Side-chain substitutions in a minibinder against an ArsR-type protein

A surface that mixes basic side chains with small hydrophobic patches poses an awkward chemical problem: a partner has to cover the greasy parts while compensating the charged and polar groups for the water they lose. The site considered here, on a bacterial HTH arsR-type domain-containing protein, was of that kind, running from a helical face onto a pair of strands and the loop between them.

The target sequence was: MEKYNQINREHTHSHSTPIEEYPIGEETLYNLAELFKVFGDPTRIRILYALSAQELCVQDIADTLSMTQSAISHQLRILKQMSLVKYRRDGKTVYYSLADDHVSTIMKQGLEHVCE

The starting minibinder, 93 residues long, was: VSEEEKDALIEEAFRLMDESDVELFEAKKEVVRSGSREAEEAYEAWFLQGLALEVLALRLYQEPNDEDYRSLKRVIARLLELRDRVIEVLRRQ

Modelled complex:
């Protein structure tokens, strides 16, 4: 019973193969490894967690983590370099936030995994 | 130094901060691929100079003053010199 052969109009859209859609070269795998090395630091994880709740300036992050502003600025530069955080200027203050929703998703999934 | 000159330098510094983040990420791949200790050392110097840029840019932005203005100009010049050095070292590989 295959008049579902009109089904070859089936929009094969429902079953793409991941391999063909995501060609993964060695450079991409290197970048992925570098990304996870950045996440693999307790201080950087604490910064990302604090920023997942709200935008914060450097002083607020430093106060929240009980660290110096210099130490926080150094970590934020590493995070910015990997596009995990972004900043904006407002008046005389610079505010940091997670760069995008993908960063939030990575954090959430990691937390769910370790809390299982 | 006029407030307009300080404002202009602050804007240049924030632009260079953003550009440096992208450039450092891209260069890191080439430095690692090269296996060159000289390139690694030049890269580290460039990275650290970028931290100095960020500290001075934020400080001048929050409290404009002539001394920080002059310091930031020197830091920018040094940053660009260090970037060019990394590029040159990588070319020799």
């Amino acid at each position: 019973m295959e008049k579902y052969n009109q089904i070859n109009r089936e929009h094969t859209h429902s079953h793409s193969t991941p391999i063909e859609e995501y060609p993964i070269g060695e450079e991409t795998l290197y970048n992925l490894a570098e990304l996870f090395k950045v996440f693999g630091d307790p201080t950087r994880i604490r910064i990302l967690y604090a920023l997942s709740a709200q935008e914060l300036c450097v002083q607020d992050i430093a106060d929240t983590l009980s660290m110096t502003q210099s130490a926080i600025s150094h970590q934020l530069r590493i995070l910015k370099q990997m596009s995990l955080v972004k900043y904006r200027r407002d008046g005389k203050t610079v505010y940091y936030s997670l760069a995008d929703d993908h960063v939030s998703t990575i954090m959430k999934q990691g937390l769910e995994h370790v809390c299982e | 130094v006029s407030e307009e000159e300080k404002d202009a330098l602050i804007e240049e510094a924030f632009r260079l901060m953003d550009e440096s983040d992208v450039e450092l990420f891209e260069a890191k791949k080439e430095v690692v691929r090269s296996g060159s200790r000289e390139a690694e050392e030049a890269y580290e110097a460039w990275f650290l100079q970028g931290l100095a840029l960020e500290v001075l840019a934020l400080r001048l932005y929050q409290e404009p003053n002539d001394e920080d203005y002059r310091s930031l100009k020197r830091v920018i010049a040094r940053l660009l010199e260090l970037r060019d050095r990394v590029i040159e070292v990588l070319r020799r590989q």

All the structures and binding outcomes described here came from computation, and none was measured. The binder laid its first two helices across the site. Each mutant was made from the running best, initially the starting design, and compared with it.

The Phe14Ile mutant was predicted to bind less tightly than the running best. Phe14, on the binder's first helix, had rested against Tyr87, Arg89 and Val94 on the target's strands. Isoleucine could not be placed reliably, so its contacts were unknown, but a short, branched side chain would plausibly cover that patch less well than a flat ring.

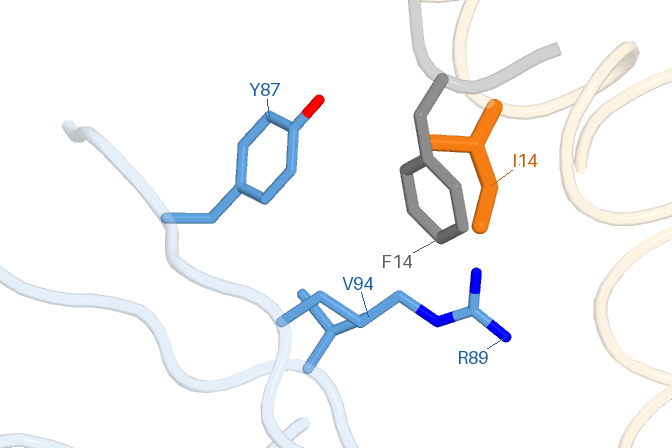
Phe14Ile, with the old side chain in gray, the new one in orange, and target Tyr87, Arg89 and Val94 in blue. Only one of the repeated predictions is pictured each time, with dashes for its possible hydrogen bonds; the description keeps to bonds found in a majority of the models.

The computed affinity of the Tyr61Ile mutant stayed about level with the running best. From the second helix, Tyr61 had lain against target Arg89, Lys92 and Val94 and hydrogen-bonded to the backbone of Gly91. Isoleucine kept only Lys92, and binder Met17 lost touch with target Tyr87. The contacts did not explain why this cost so little. Tyrosine stayed.

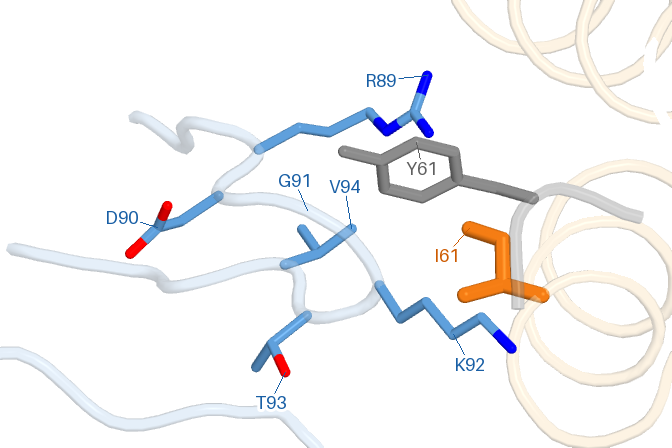
Tyr61Ile beside the target segment from Arg89 to Val94.

Phe14Gln was expected to leave the binder less able to bind. No trustworthy placement emerged for the glutamine. I would infer that a flexible, polar amide was a poor replacement for the ring that had covered target Tyr87, Arg89 and Val94, and the starting design remained the running best.

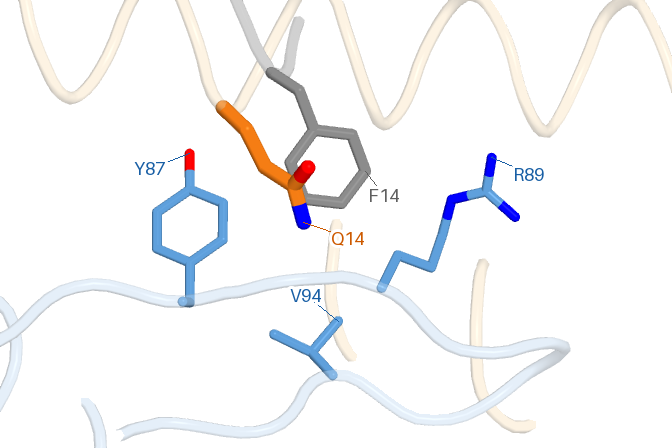
Phe14Gln with target Tyr87, Arg89 and Val94.

For Gln62Lys, the predicted consequence was improved binding. Both glutamine and lysine at this second-helix position merely grazed target Lys92, and binder Ser20 lost its hydrogen bond to target Arg77. Nothing in these contacts accounted for the gain, particularly with a positive charge added near another lysine. The substitution was carried forward.

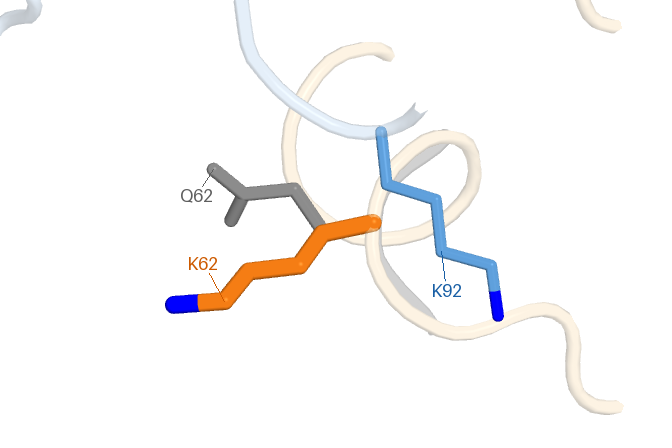
Gln62Lys next to target Lys92.

The binder, now carrying Lys62, was altered by Tyr61Ile, and its modelled grip loosened. Isoleucine still touched target Arg89 and Lys92 but gave up Val94 and Gly91, including the backbone hydrogen bond. Packing also lapsed between binder Phe14 and target Arg89, and between binder Asp21 and target Lys80. Since the same substitution had been neutral earlier, the value of tyrosine's reach apparently depended on the surrounding design. Tyr61 was retained.

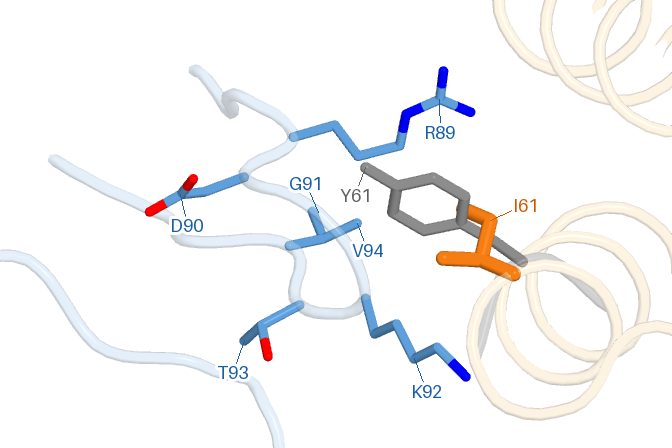
Tyr61Ile with target Arg89, Gly91, Lys92 and Val94 among the residues drawn.

The Phe14Met mutant was predicted to bind far less tightly than the running best and was dropped. Its geometry was too uncertain to say what replaced the contacts with target Tyr87, Arg89 and Val94. Methionine is hydrophobic and fairly large, so the result suggested that this patch required a particular shape as well as greasiness.

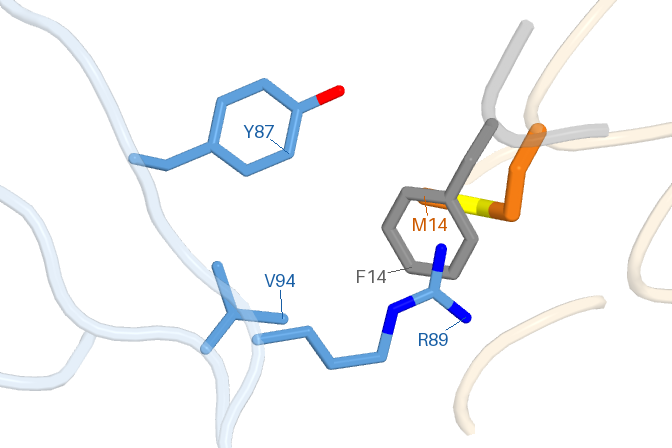
Phe14Met alongside target Tyr87, Arg89 and Val94.

The computed affinity of the Leu51Val mutant rose far above the running best. In the second helix, leucine had packed only against target His74, whereas the smaller valine met Ser73, His74 and Arg77. Binder Ser20 regained its hydrogen bond to target Arg77, and binder Glu54 traded its salt bridge with target Lys80 for a hydrogen bond to Ser73 and packing against Tyr96. Some packing against target Lys80 and Val94 was lost. Perhaps the shorter side chain let the helices seat together better. This mutant became the running best.

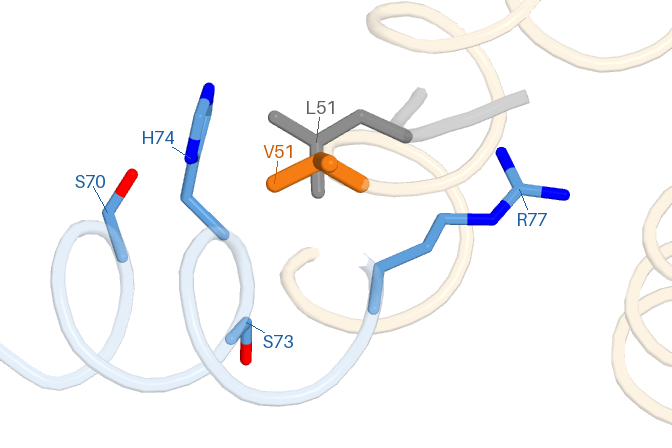
Leu51Val facing target Ser70, Ser73, His74 and Arg77.

Asp21Tyr was expected to leave the binder about as able to bind as before. This first-helix aspartate had formed salt bridges with target Arg77 and Lys80, and tyrosine instead lay against both and against Gln81. Among other shifts, binder Phe25 gained target Asn31, while binder Glu26 came close to the like charge of target Glu27. Added packing may have roughly offset the poorer electrostatics. Asp21 was kept.

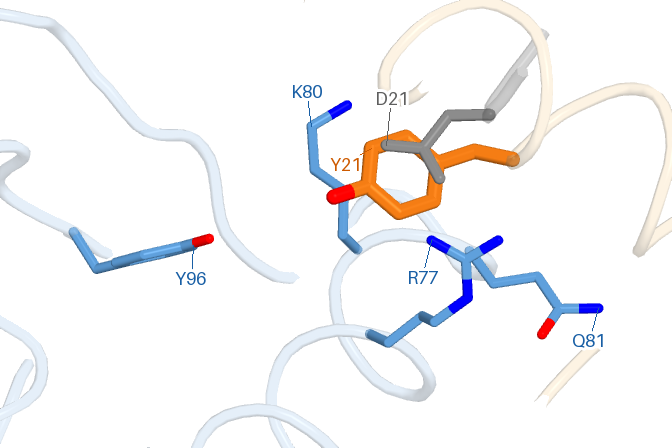
Asp21Tyr among target Arg77, Lys80, Gln81 and Tyr96.

With Glu11Tyr, predicted binding worsened. Glu11, early in the first helix, had made a salt bridge with target Arg89. Tyrosine only leaned against that arginine, and binder Glu54 stopped packing against target Tyr96. The ring probably failed to repay the loss of a polar partner for the guanidinium group, and glutamate stayed.

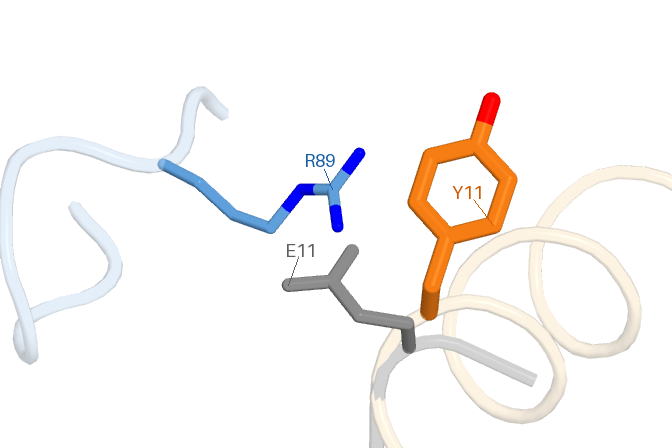
Glu11Tyr beside target Arg89.

When the binder was altered by Phe47Lys, its modelled grip loosened greatly. Phe47, on the second helix, had nestled among target His74, Arg77, Ile78 and Gln81. Lysine preserved only the backbone hydrogen bond to Arg77, and binder Val51 lost that arginine too. Removing the ring while bringing a positive charge toward a basic surface was the likely cause, and the mutant was set aside.

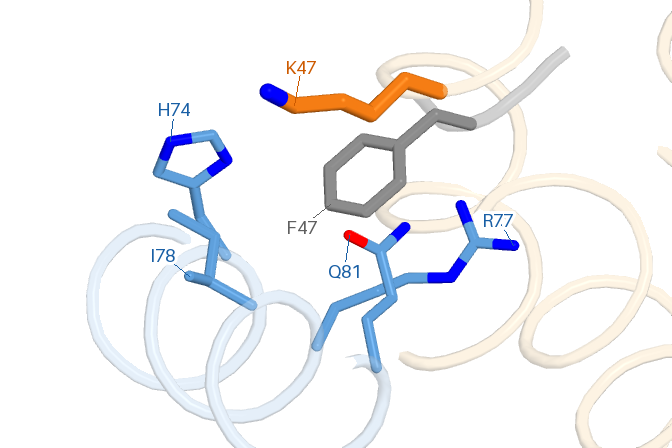
Phe47Lys with target His74, Arg77, Ile78 and Gln81.

The Phe47Tyr mutant was predicted to bind far less tightly than the running best. Tyrosine hydrogen-bonded to both the side chain and the backbone of target His74, yet no longer packed against Ile78 or Gln81. Binder Ser20 and Val51 also lost their contacts with target Arg77. Accommodating the hydroxyl may have drawn the ring out of its hydrophobic seat, at a cost the new hydrogen bonds could not cover. Phe47 remained.

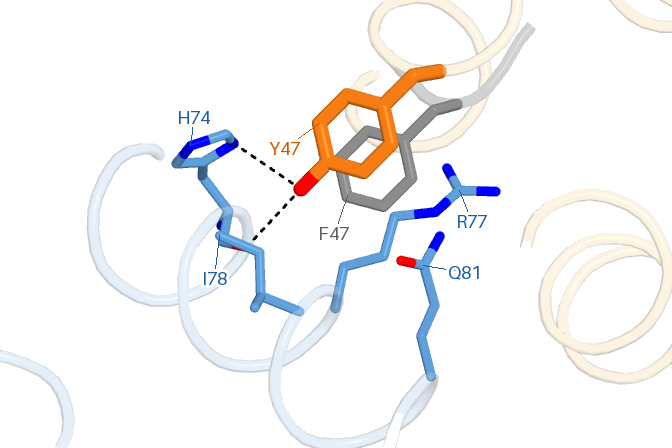
Phe47Tyr against target His74, Arg77, Ile78 and Gln81.

With Phe14Met made in the Val51 background, computed affinity sank far below the running best. This time methionine could be placed, and it touched target Tyr87 alone, leaving Arg89 and Val94 without their packing partner. Binder Glu54 also lost its bond to target Ser73 and its packing against Tyr96. This supported the idea that the phenyl ring, which was retained, bridged the two strands.

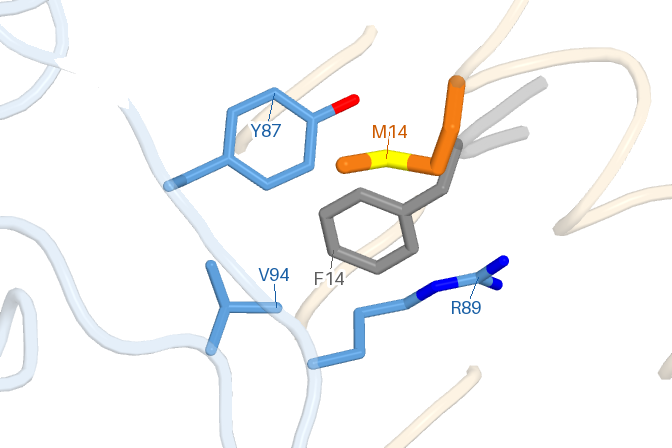
Phe14Met near target Tyr87, Arg89 and Val94.

The predicted consequence of Glu54Asp was better binding. On the second helix, glutamate had hydrogen-bonded to target Ser73 and Tyr96, whereas the shorter aspartate formed a salt bridge with target Arg77. That arginine's backbone hydrogen bond moved from binder Phe47 to Gly50, and binder Asp21 regained packing against target Lys80, although binder Val51 and Val55 lost some packing. The same charge seemed more useful on a shorter stalk, and Asp54 was carried forward.

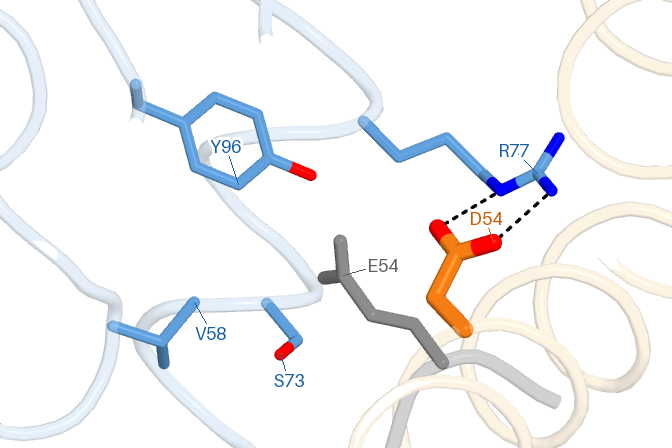
Glu54Asp with target Val58, Ser73, Arg77 and Tyr96.

Altering the binder by Leu24Gln tightened its modelled grip. Leucine, on the first helix, had only brushed target Arg77 and Gln81, while glutamine hydrogen-bonded to both. Binder Asp21 gained a hydrogen bond to that same Gln81, and binder Val51 and Asp54 settled against Arg77. An amide presumably satisfied polar groups to which a hydrocarbon offered little. This mutant became the running best.

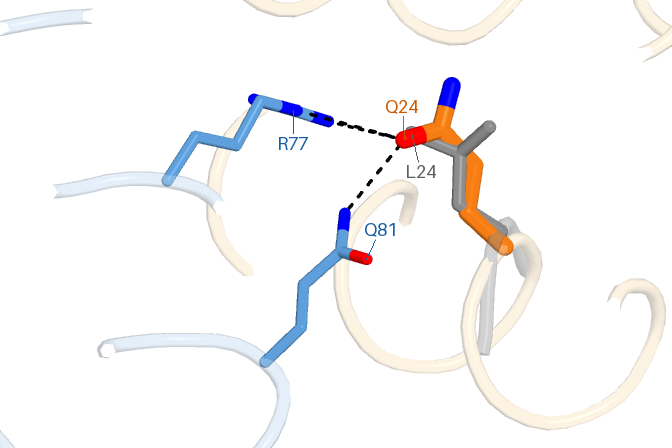
Leu24Gln facing target Arg77 and Gln81.

The Leu48Ala mutant was predicted to bind about as well as the running best. Leu48, on the second helix, had made only glancing contact with target His74, and alanine had no persistent partner. Binder Asp18 lost its packing against target Tyr87 without evident cost. Position 48 appeared peripheral, and leucine was left in place.

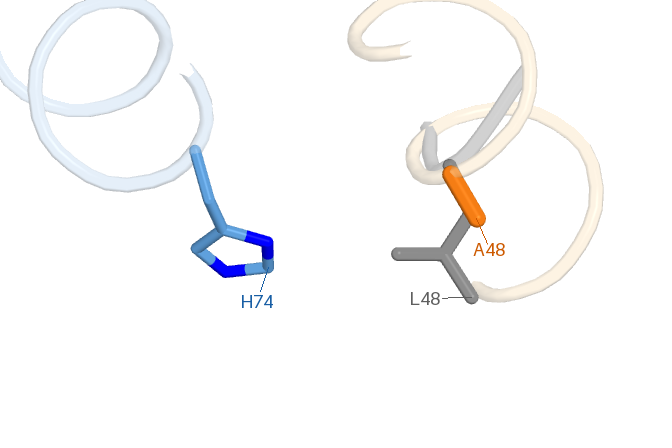
Leu48Ala near target His74.

The computed affinity of the Glu11Asn mutant stayed roughly level with the running best. A hydrogen bond to target Arg89 replaced the salt bridge, with no other contact changing. Set beside the tyrosine result, this suggested that the arginine needed a polar partner but not necessarily a charged one. Glu11 was kept.

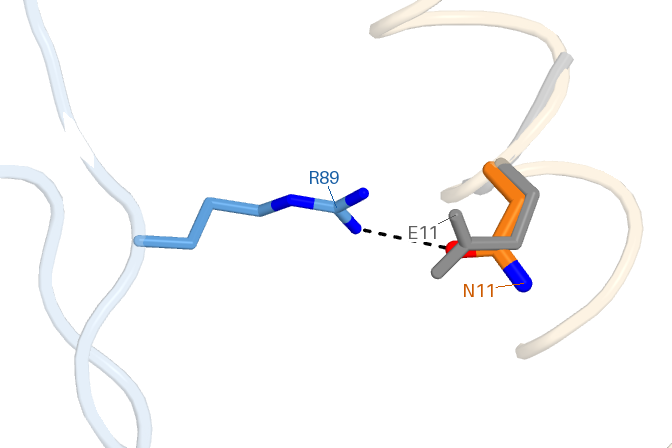
Glu11Asn next to target Arg89.

Gln24Met was expected to leave the binder far less able to bind. Like the original leucine, methionine only skimmed target Arg77 and Gln81, and the hydrogen bonds to them vanished. Binder Asp21 also lost its salt bridge with target Lys80 and its bond to Gln81. Because methionine and glutamine are similar in length, the amide itself was the likely source of the advantage. Gln24 stayed.

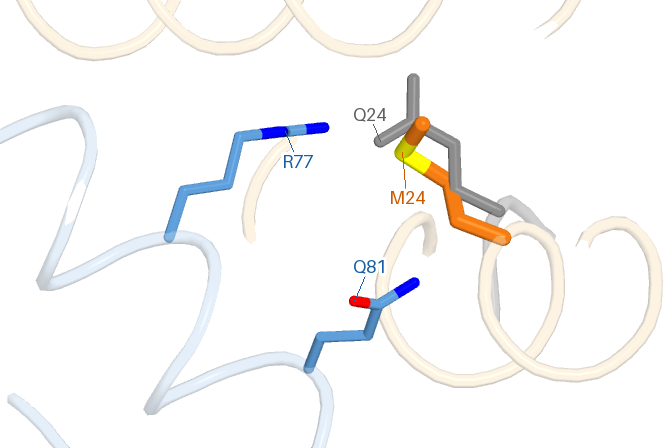
Gln24Met beside target Arg77 and Gln81.

With Phe47Trp, predicted binding held about steady. The indole preserved the packing against target His74, Arg77 and Ile78, and added both packing and a hydrogen bond with Gln81. There was evidently room for a larger ring, though no clear reward, so phenylalanine remained. Unlike lysine and tyrosine, tryptophan kept hold of target Ile78, which may explain why it was tolerated.

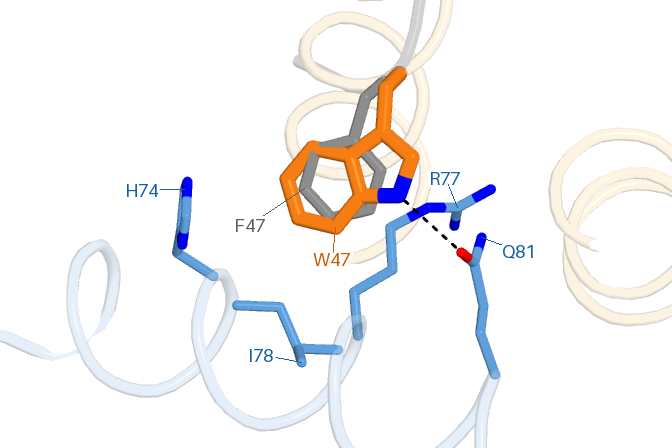
Phe47Trp among target His74, Arg77, Ile78 and Gln81.

The binder was altered by Phe14Trp, and its modelled grip loosened. Tryptophan reached target Tyr87, Arg89 and Val94 just as phenylalanine had. However, binder Met17 and Asp18 ceased to pack against Tyr87, and binder Tyr61 lost target Thr93, while binder Leu58 gained target Val58. The bulkier ring probably kept its own contacts at its neighbours' expense, and it was not adopted.

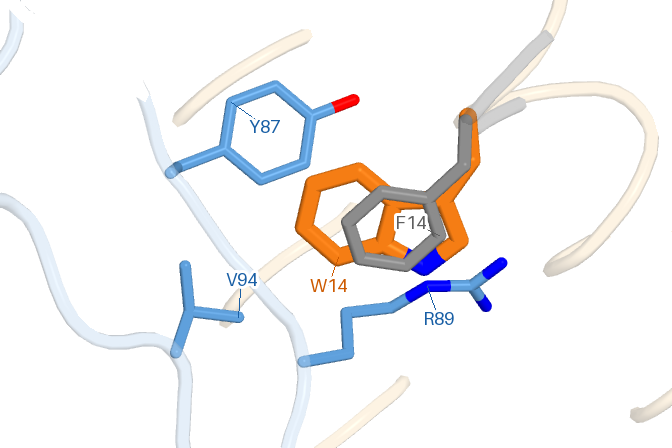
Phe14Trp against target Tyr87, Arg89 and Val94.

The best design overall carried Leu24Gln + Leu51Val + Glu54Asp + Gln62Lys. It was predicted to bind far better than the starting design, and its interface was modelled with confidence.

Its sequence was: VSEEEKDALIEEAFRLMDESDVEQFEAKKEVVRSGSREAEEAYEAWFLQGVALDVLALRLYKEPNDEDYRSLKRVIARLLELRDRVIEVLRRQ

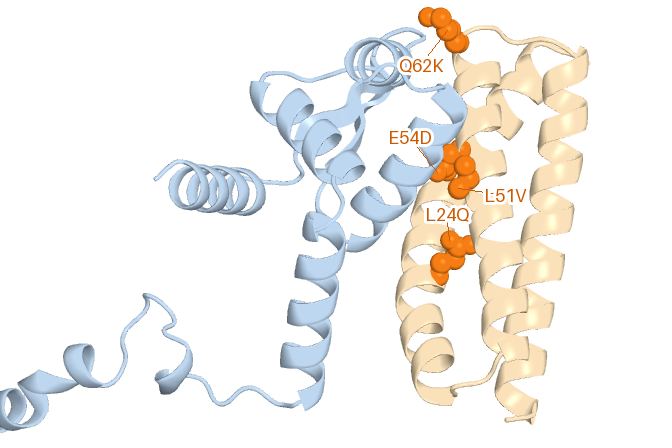
The whole final complex, with the target in pale blue, the binder in pale orange, and side chains that differ from the start as orange spheres.

On the target's helical face, the predictions favored surrounding Arg77, Lys80 and Gln81 with polar partners. The binder supplied an amide at position 24 and a short carboxylate at 54, supported by Ser20 and Asp21, although tyrosine served about as well at 21. Beside that network, they favored a compact valine at binder position 51, and phenylalanine or tryptophan at 47 to reach target Ile78.

On the target's strands and loop, the predictions favored phenylalanine at binder position 14 over every alternative tried, a hydrogen-bonding or acidic side chain at 11 to meet target Arg89, and tyrosine as the safer choice at 61. Lysine was preferred at 62 for no visible structural reason. The binder choices to avoid, on this computed evidence, were non-aromatic or oversized side chains at 14, hydrophobic ones at 24, lysine or tyrosine at 47, and tyrosine at 11.